The target is a SnoaL-like polyketide cyclase.

Target sequence: MQTKEELRNEEAFRAIINRIINDGEVDLCERYMHPQMVIRRYGLASISTLLMPDRPAPPDGGAIEGFKAGLKQIRAAFPDWTHHIESVVAKDDRVSGTWTLNCTHLGTFMGLPPTQRPITMSEAGFTRFADGRMIEGWFIGDELALAQQLGIHWRAPTVSQ

Starting minibinder sequence: SDEHSRKLEEEVKDLPQFSEDQVREAVEIVMRFAEYFGLDPGDPEDFEFLSNFLRFLLFFLYHF

All structures and binding outcomes here are computed predictions, not assay results.

## Candidate 1

Problem: Predict how the binder mutation Phe33Val affects complex formation.

Solution: Complex formation is predicted to be about the same. In helix 2, either side chain rests on target Leu51, and binder Phe37 gains target Ile47, so a ring seems unnecessary. The starting design remains the parent, the best design so far.

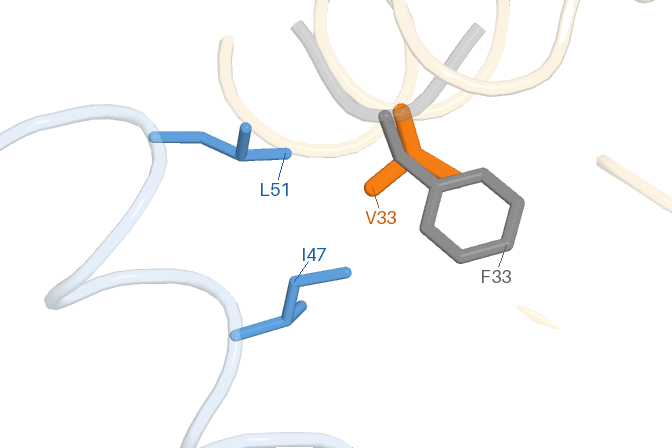
Phe33Val near target Ile47 and Leu51, with the old side chain gray, the new one orange and target residues blue. Dashes in these pictures mark polar contacts in a single prediction; only those that persist from model to model count as bonds in the text.

## Candidate 2

Problem: True or false: relative to the parent, Asn52Leu is predicted to favor binding.

Solution: False; predicted binding is essentially unchanged. In helix 3, leucine keeps asparagine's contact with target Ile152 and also reaches Leu112. The extra nonpolar contact brings no evident benefit, and the parent stays.

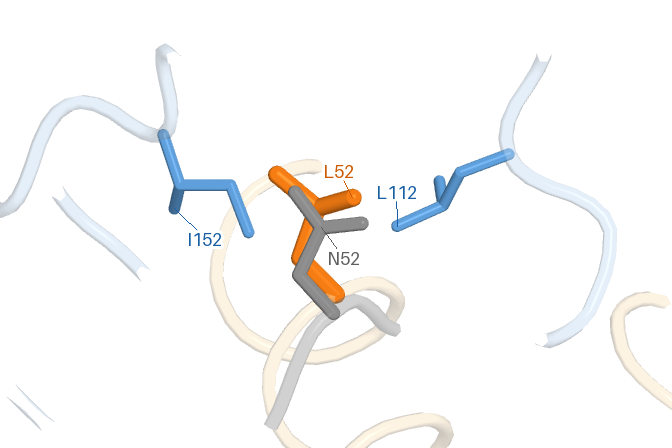
Asn52Leu with target Leu112 and Ile152.

## Candidate 3

Problem: In predicted binding, is Phe60His/Leu61Phe an improvement or a regression?

Solution: A large regression, and the pair is dropped. In the parent's helix 3, Phe60 lies against target Arg41, Glu143 and Leu146, and Leu61 against target Ala45 and Arg55. The candidate cannot be placed reliably on the target, so its contacts are unknown and neither mutation can be singled out.

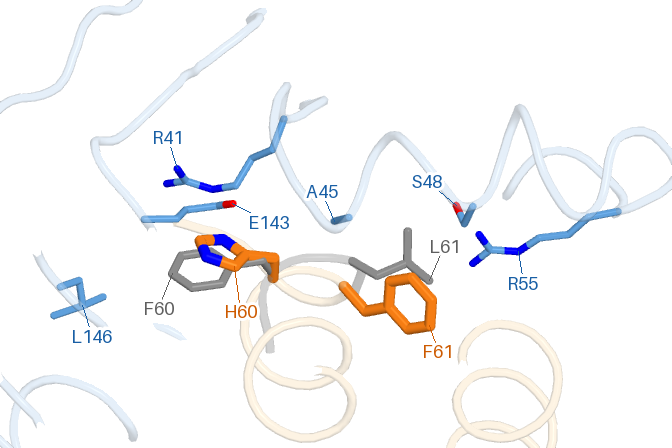
Phe60His/Leu61Phe near target Arg41, Ala45, Arg55, Glu143 and Leu146.

## Candidate 4

Problem: Does Asp46Leu/Leu58Phe weaken predicted binding?

Solution: Yes, it does, so the parent stays. Both positions are in helix 3, where Asp46 forms a salt bridge with target Arg155 and Leu58 touches target Met110. Losing the charge could matter, but the modelled arrangement is too uncertain to separate the two mutations.

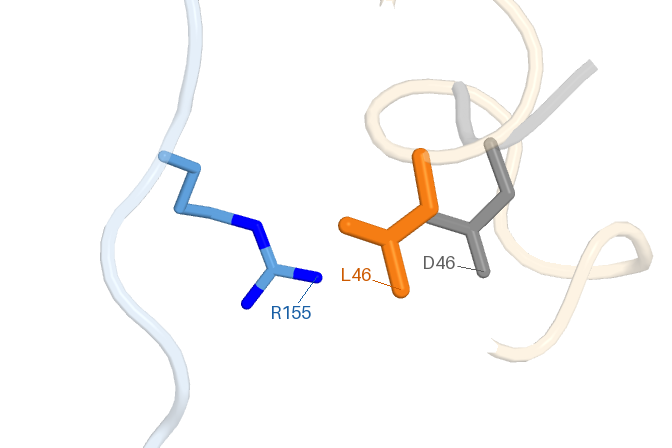
Asp46Leu beside target Arg155.

## Candidate 5

Problem: What is the expected effect of Phe56Leu on complex formation?

Solution: Complex formation is predicted to be favored. In helix 3, phenylalanine meets a nonpolar patch of target Leu44, Leu146, Ala147, Leu150 and Ile152. Leucine keeps only Leu44, Ala147 and Ile152, so the gain may reflect an easier fit for a smaller side chain. This candidate becomes the parent.

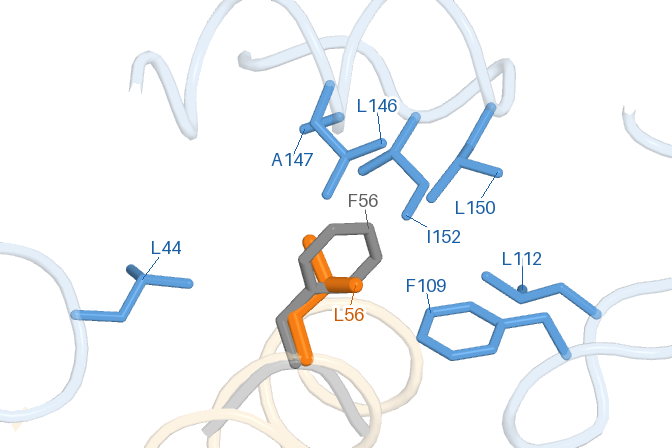
Phe56Leu among target Leu44, Leu146, Ala147, Leu150 and Ile152.

## Candidate 6

Problem: True or false: Leu39Tyr is expected to favor binding over the parent.

Solution: True. Leucine in this binder loop touches only target Pro157. Tyrosine covers Ala156 as well and hydrogen-bonds to the backbone of Arg155, while binder Asp43 and Asp46 gain contacts with the same target loop. A ring with a polar tip probably suits this stretch, which offers both nonpolar surface and exposed backbone. Tyr39 is carried forward.

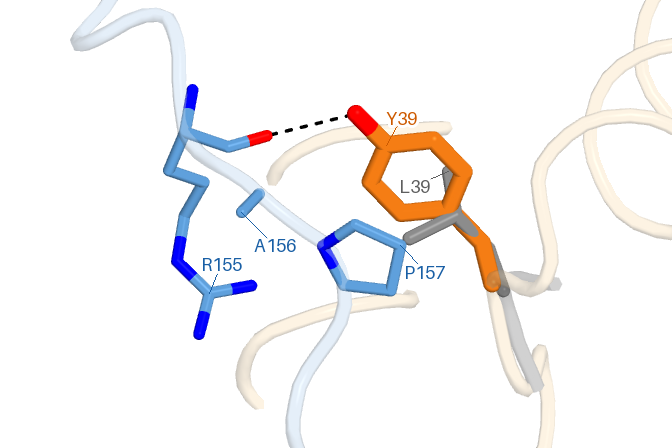
Leu39Tyr with target Arg155, Ala156 and Pro157.

## Candidate 7

Problem: Is Asp46Leu, made alone on the new parent, a predicted improvement or regression?

Solution: A large regression. Aspartate pairs with target Arg155, touches Pro157 and hydrogen-bonds to the side chain and backbone of Thr158. Leucine still touches Arg155 and Thr158 but can make none of these polar bonds, and binder Asp43 also loses Thr158. That lost network likely explains the drop. Asp46 stays.

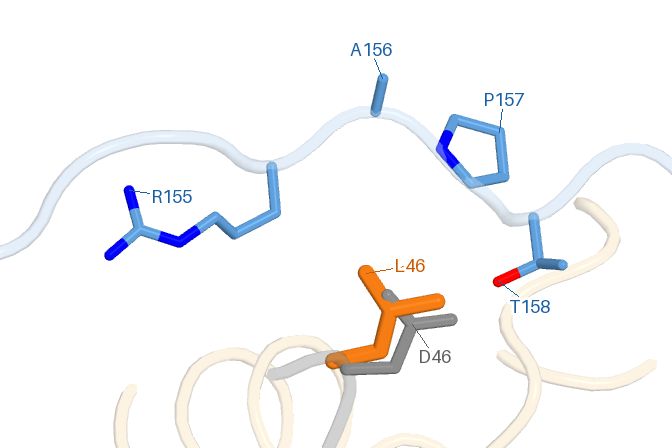
Asp46Leu against target Arg155, Ala156, Pro157 and Thr158.

## Candidate 8

Problem: Is Phe60Gln expected to weaken binding?

Solution: Yes, greatly. The parent's ring packs against target Arg41, Leu44, Glu143 and Leu146. Glutamine hydrogen-bonds to Arg41 and Glu143 but gives up Leu146, and binder Leu61 and His63 lose contacts too. The new bonds apparently cannot replace a broad nonpolar surface, and Phe60 is kept.

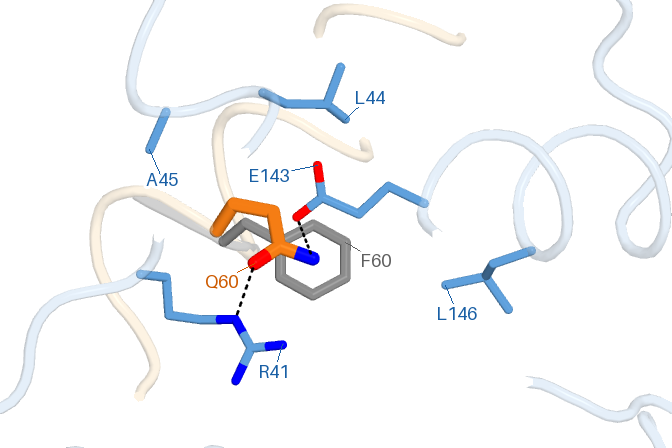
Phe60Gln among target Arg41, Leu44, Glu143 and Leu146.

## Candidate 9

Problem: Predict the outcome of Tyr36Lys/His63Phe for complex formation.

Solution: Complex formation is predicted to be largely unaffected. In helix 2, lysine keeps tyrosine's contact with target Leu51 but loses Leu50. In helix 3, phenylalanine stays on target Ala69 and Gly70 and trades histidine's hydrogen bond to Gln73 for packing. The mutations may be neutral or may offset each other; the parent is unchanged.

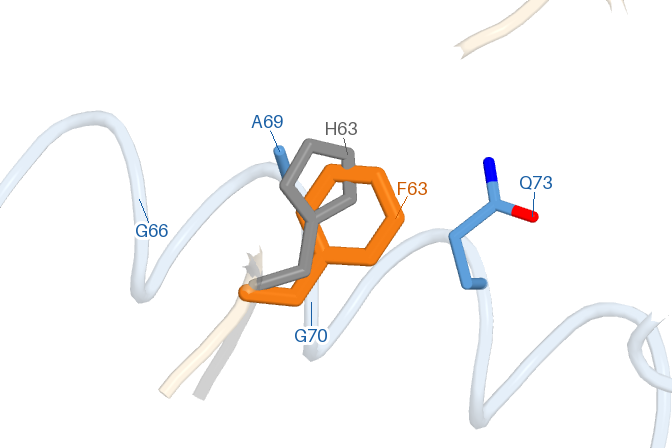
His63Phe beside target Ala69, Gly70 and Gln73.

## Candidate 10

Problem: True or false: Tyr62Glu/His63Gln would favor binding in the model.

Solution: False; it is predicted to disfavor binding. Tyr62, in helix 3, only grazes target Arg55 and Gly66, and glutamate grazes just Arg55. Gln63 loses histidine's packing and its bond to target Gln73, merely brushing Gly66 and Gly70. Poorer coverage of this target helix is a plausible cause, though either mutation could contribute. Neither is kept.

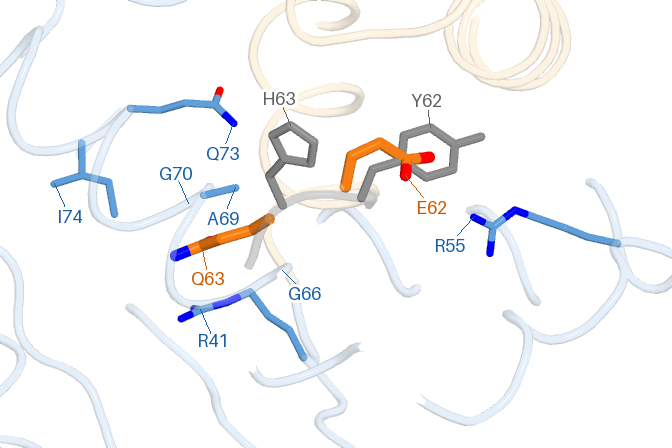
Tyr62Glu/His63Gln near target Arg55, Gly66, Ala69, Gly70 and Gln73.

## Candidate 11

Problem: For computed binding, is Leu58Pro an improvement or a regression?

Solution: A regression. Proline still touches target Met110, but binder Arg55 loses both its packing on that residue and its hydrogen bond to the Met110 backbone. Proline lacks the backbone NH that a helix needs and probably distorts helix 3. Leu58 stays.

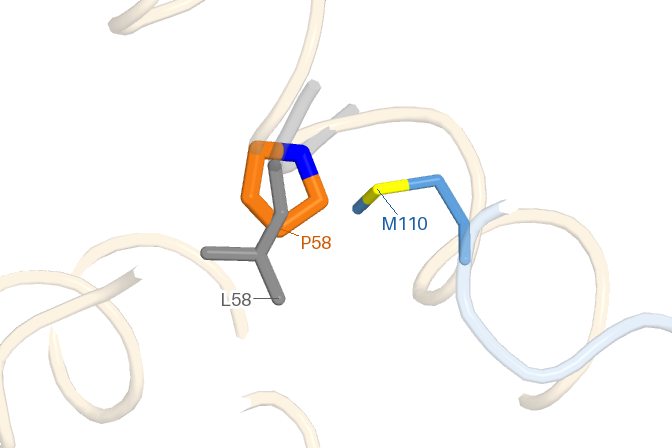
Leu58Pro beside target Met110.

## Candidate 12

Problem: Does Leu61Tyr weaken modelled binding?

Solution: Yes, and the parent stands. Tyrosine keeps leucine's contacts with target Ala45 and Arg55 and adds a hydrogen bond to the latter. However, binder Leu58, Phe60 and His63 lose contacts with target Met110, Leu44 and Gln73, respectively, suggesting that the bulkier ring shifts helix 3.

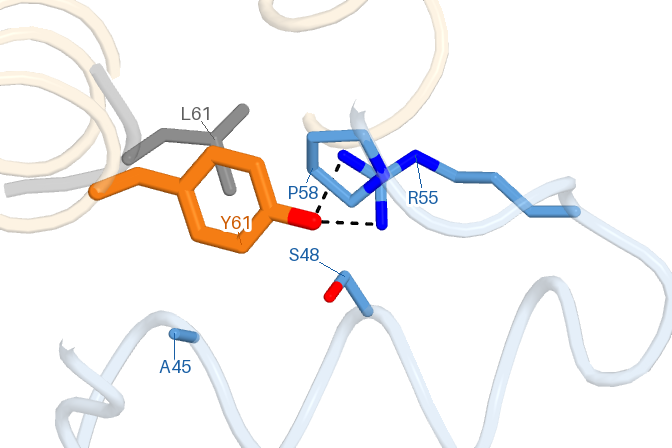
Leu61Tyr near target Ala45 and Arg55.

## Candidate 13

Problem: Predict what Phe60Lys does to complex formation.

Solution: Complex formation is predicted to be disfavored. Lysine forms a salt bridge with target Glu143 but abandons the ring's contacts with Arg41, Leu44 and Leu146. As with glutamine, a polar bond seems a poor exchange for filling this site. Phe60 remains.

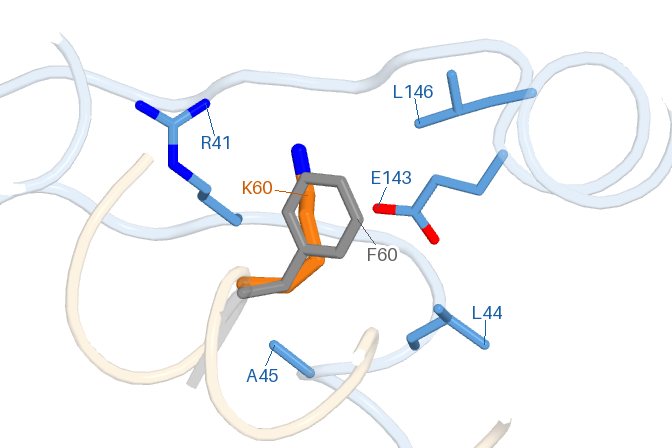
Phe60Lys among target Arg41, Leu44, Glu143 and Leu146.

## Candidate 14

Problem: True or false: compared with the parent, Asp43Asn is predicted to favor binding.

Solution: False; the prediction hardly moves. This loop residue keeps touching target Thr158 but loses its hydrogen bond there, and binder Asp46 loses target Pro157. Both interactions appear dispensable. The parent is retained.

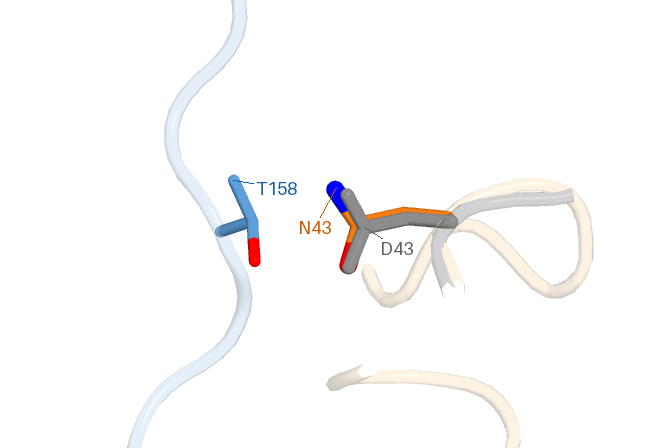
Asp43Asn beside target Thr158.

## Candidate 15

Problem: Is Pro16Glu/His63Phe an improvement or a regression in expected binding?

Solution: An improvement, and both mutations enter the parent. Loop position 16 makes no lasting target contact as either residue. Phe63 again lies on target Ala69, Gly70 and Gln73, giving up histidine's hydrogen bond. A flat ring may suit the surface left open by alanine and glycine, but His63Phe brought no gain alongside Tyr36Lys, and the contacts do not reveal which mutation helps here.

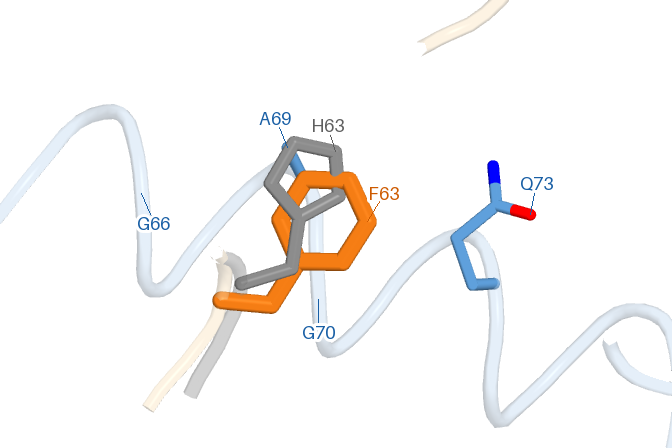
His63Phe against target Ala69, Gly70 and Gln73.

## Candidate 16

Problem: Is Leu61Pro predicted to weaken binding?

Solution: Yes, severely. Proline loses leucine's hold on target Ala45 and Arg55. Binder Leu56 also leaves target Ala147, and Phe63 leaves target Ala69 and Gly70, although binder Leu58 and Tyr62 gain contacts. A disturbed helix 3 probably compounds the lost packing. Leu61 is kept.

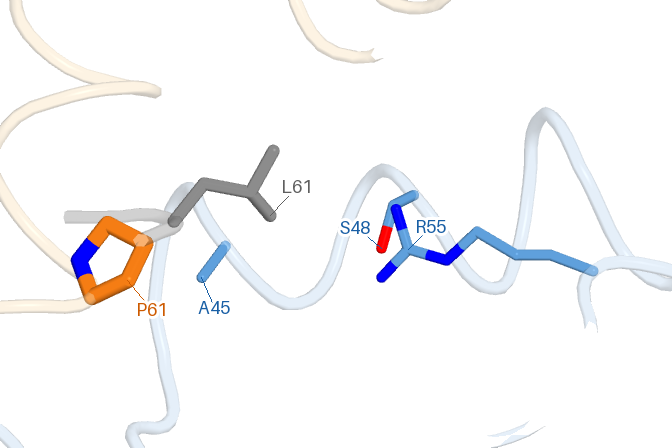
Leu61Pro near target Ala45 and Arg55.

## Candidate 17

Problem: Predict the effect of Gln17Leu on complex formation.

Solution: Little change is predicted. Leucine in this loop replaces glutamine's hydrogen bond to target Gln73 with packing, while binder Phe63 loses its contact with that residue. The exchange looks roughly even, so the parent stays.

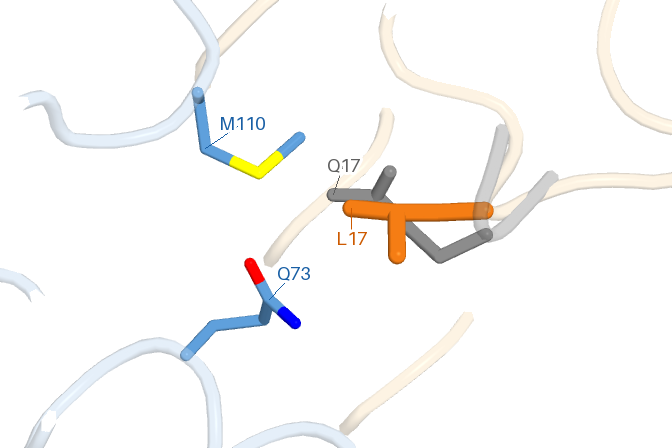
Gln17Leu near target Gln73 and Met110.

## The best design

Candidate 15 is the best overall. It carries Pro16Glu/Leu39Tyr/Phe56Leu/His63Phe, has a confidently modelled interface and is predicted to bind far better than the starting design.

Final sequence: SDEHSRKLEEEVKDLEQFSEDQVREAVEIVMRFAEYFGYDPGDPEDFEFLSNFLRLLLFFLYFF

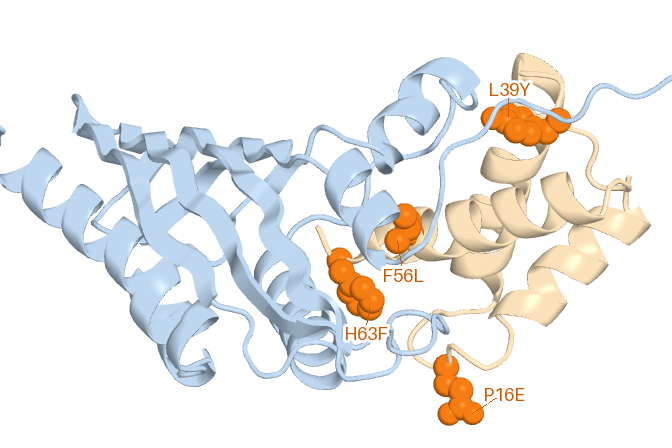
The final complex, with the target pale blue, the binder pale orange and the mutated side chains as orange spheres.

## What the target wants

The predictions favor an unbroken, largely nonpolar helix 3. Binder position 56 does better with leucine than phenylalanine against target Leu44, Ala147 and Ile152. Position 60 favors phenylalanine across target Arg41, Leu44, Glu143 and Leu146, and position 61 favors leucine against target Ala45 and Arg55. Position 63 accepts a histidine or phenylalanine ring over target Ala69 and Gly70.

The target loop from Arg155 to Thr158 favors polar partners: aspartate at binder position 46 for its salt bridge and hydrogen bonds, and tyrosine at 39 for packing and a backbone bond. Binder positions 17, 33, 43 and 52 tolerate the substitutions tried.

The predictions argue against proline at binder positions 58 and 61, tyrosine at 61, glutamine or lysine at 60, and leucine at 46. On this target, a new hydrogen bond or salt bridge is not expected to help when it costs the packing around helix 3.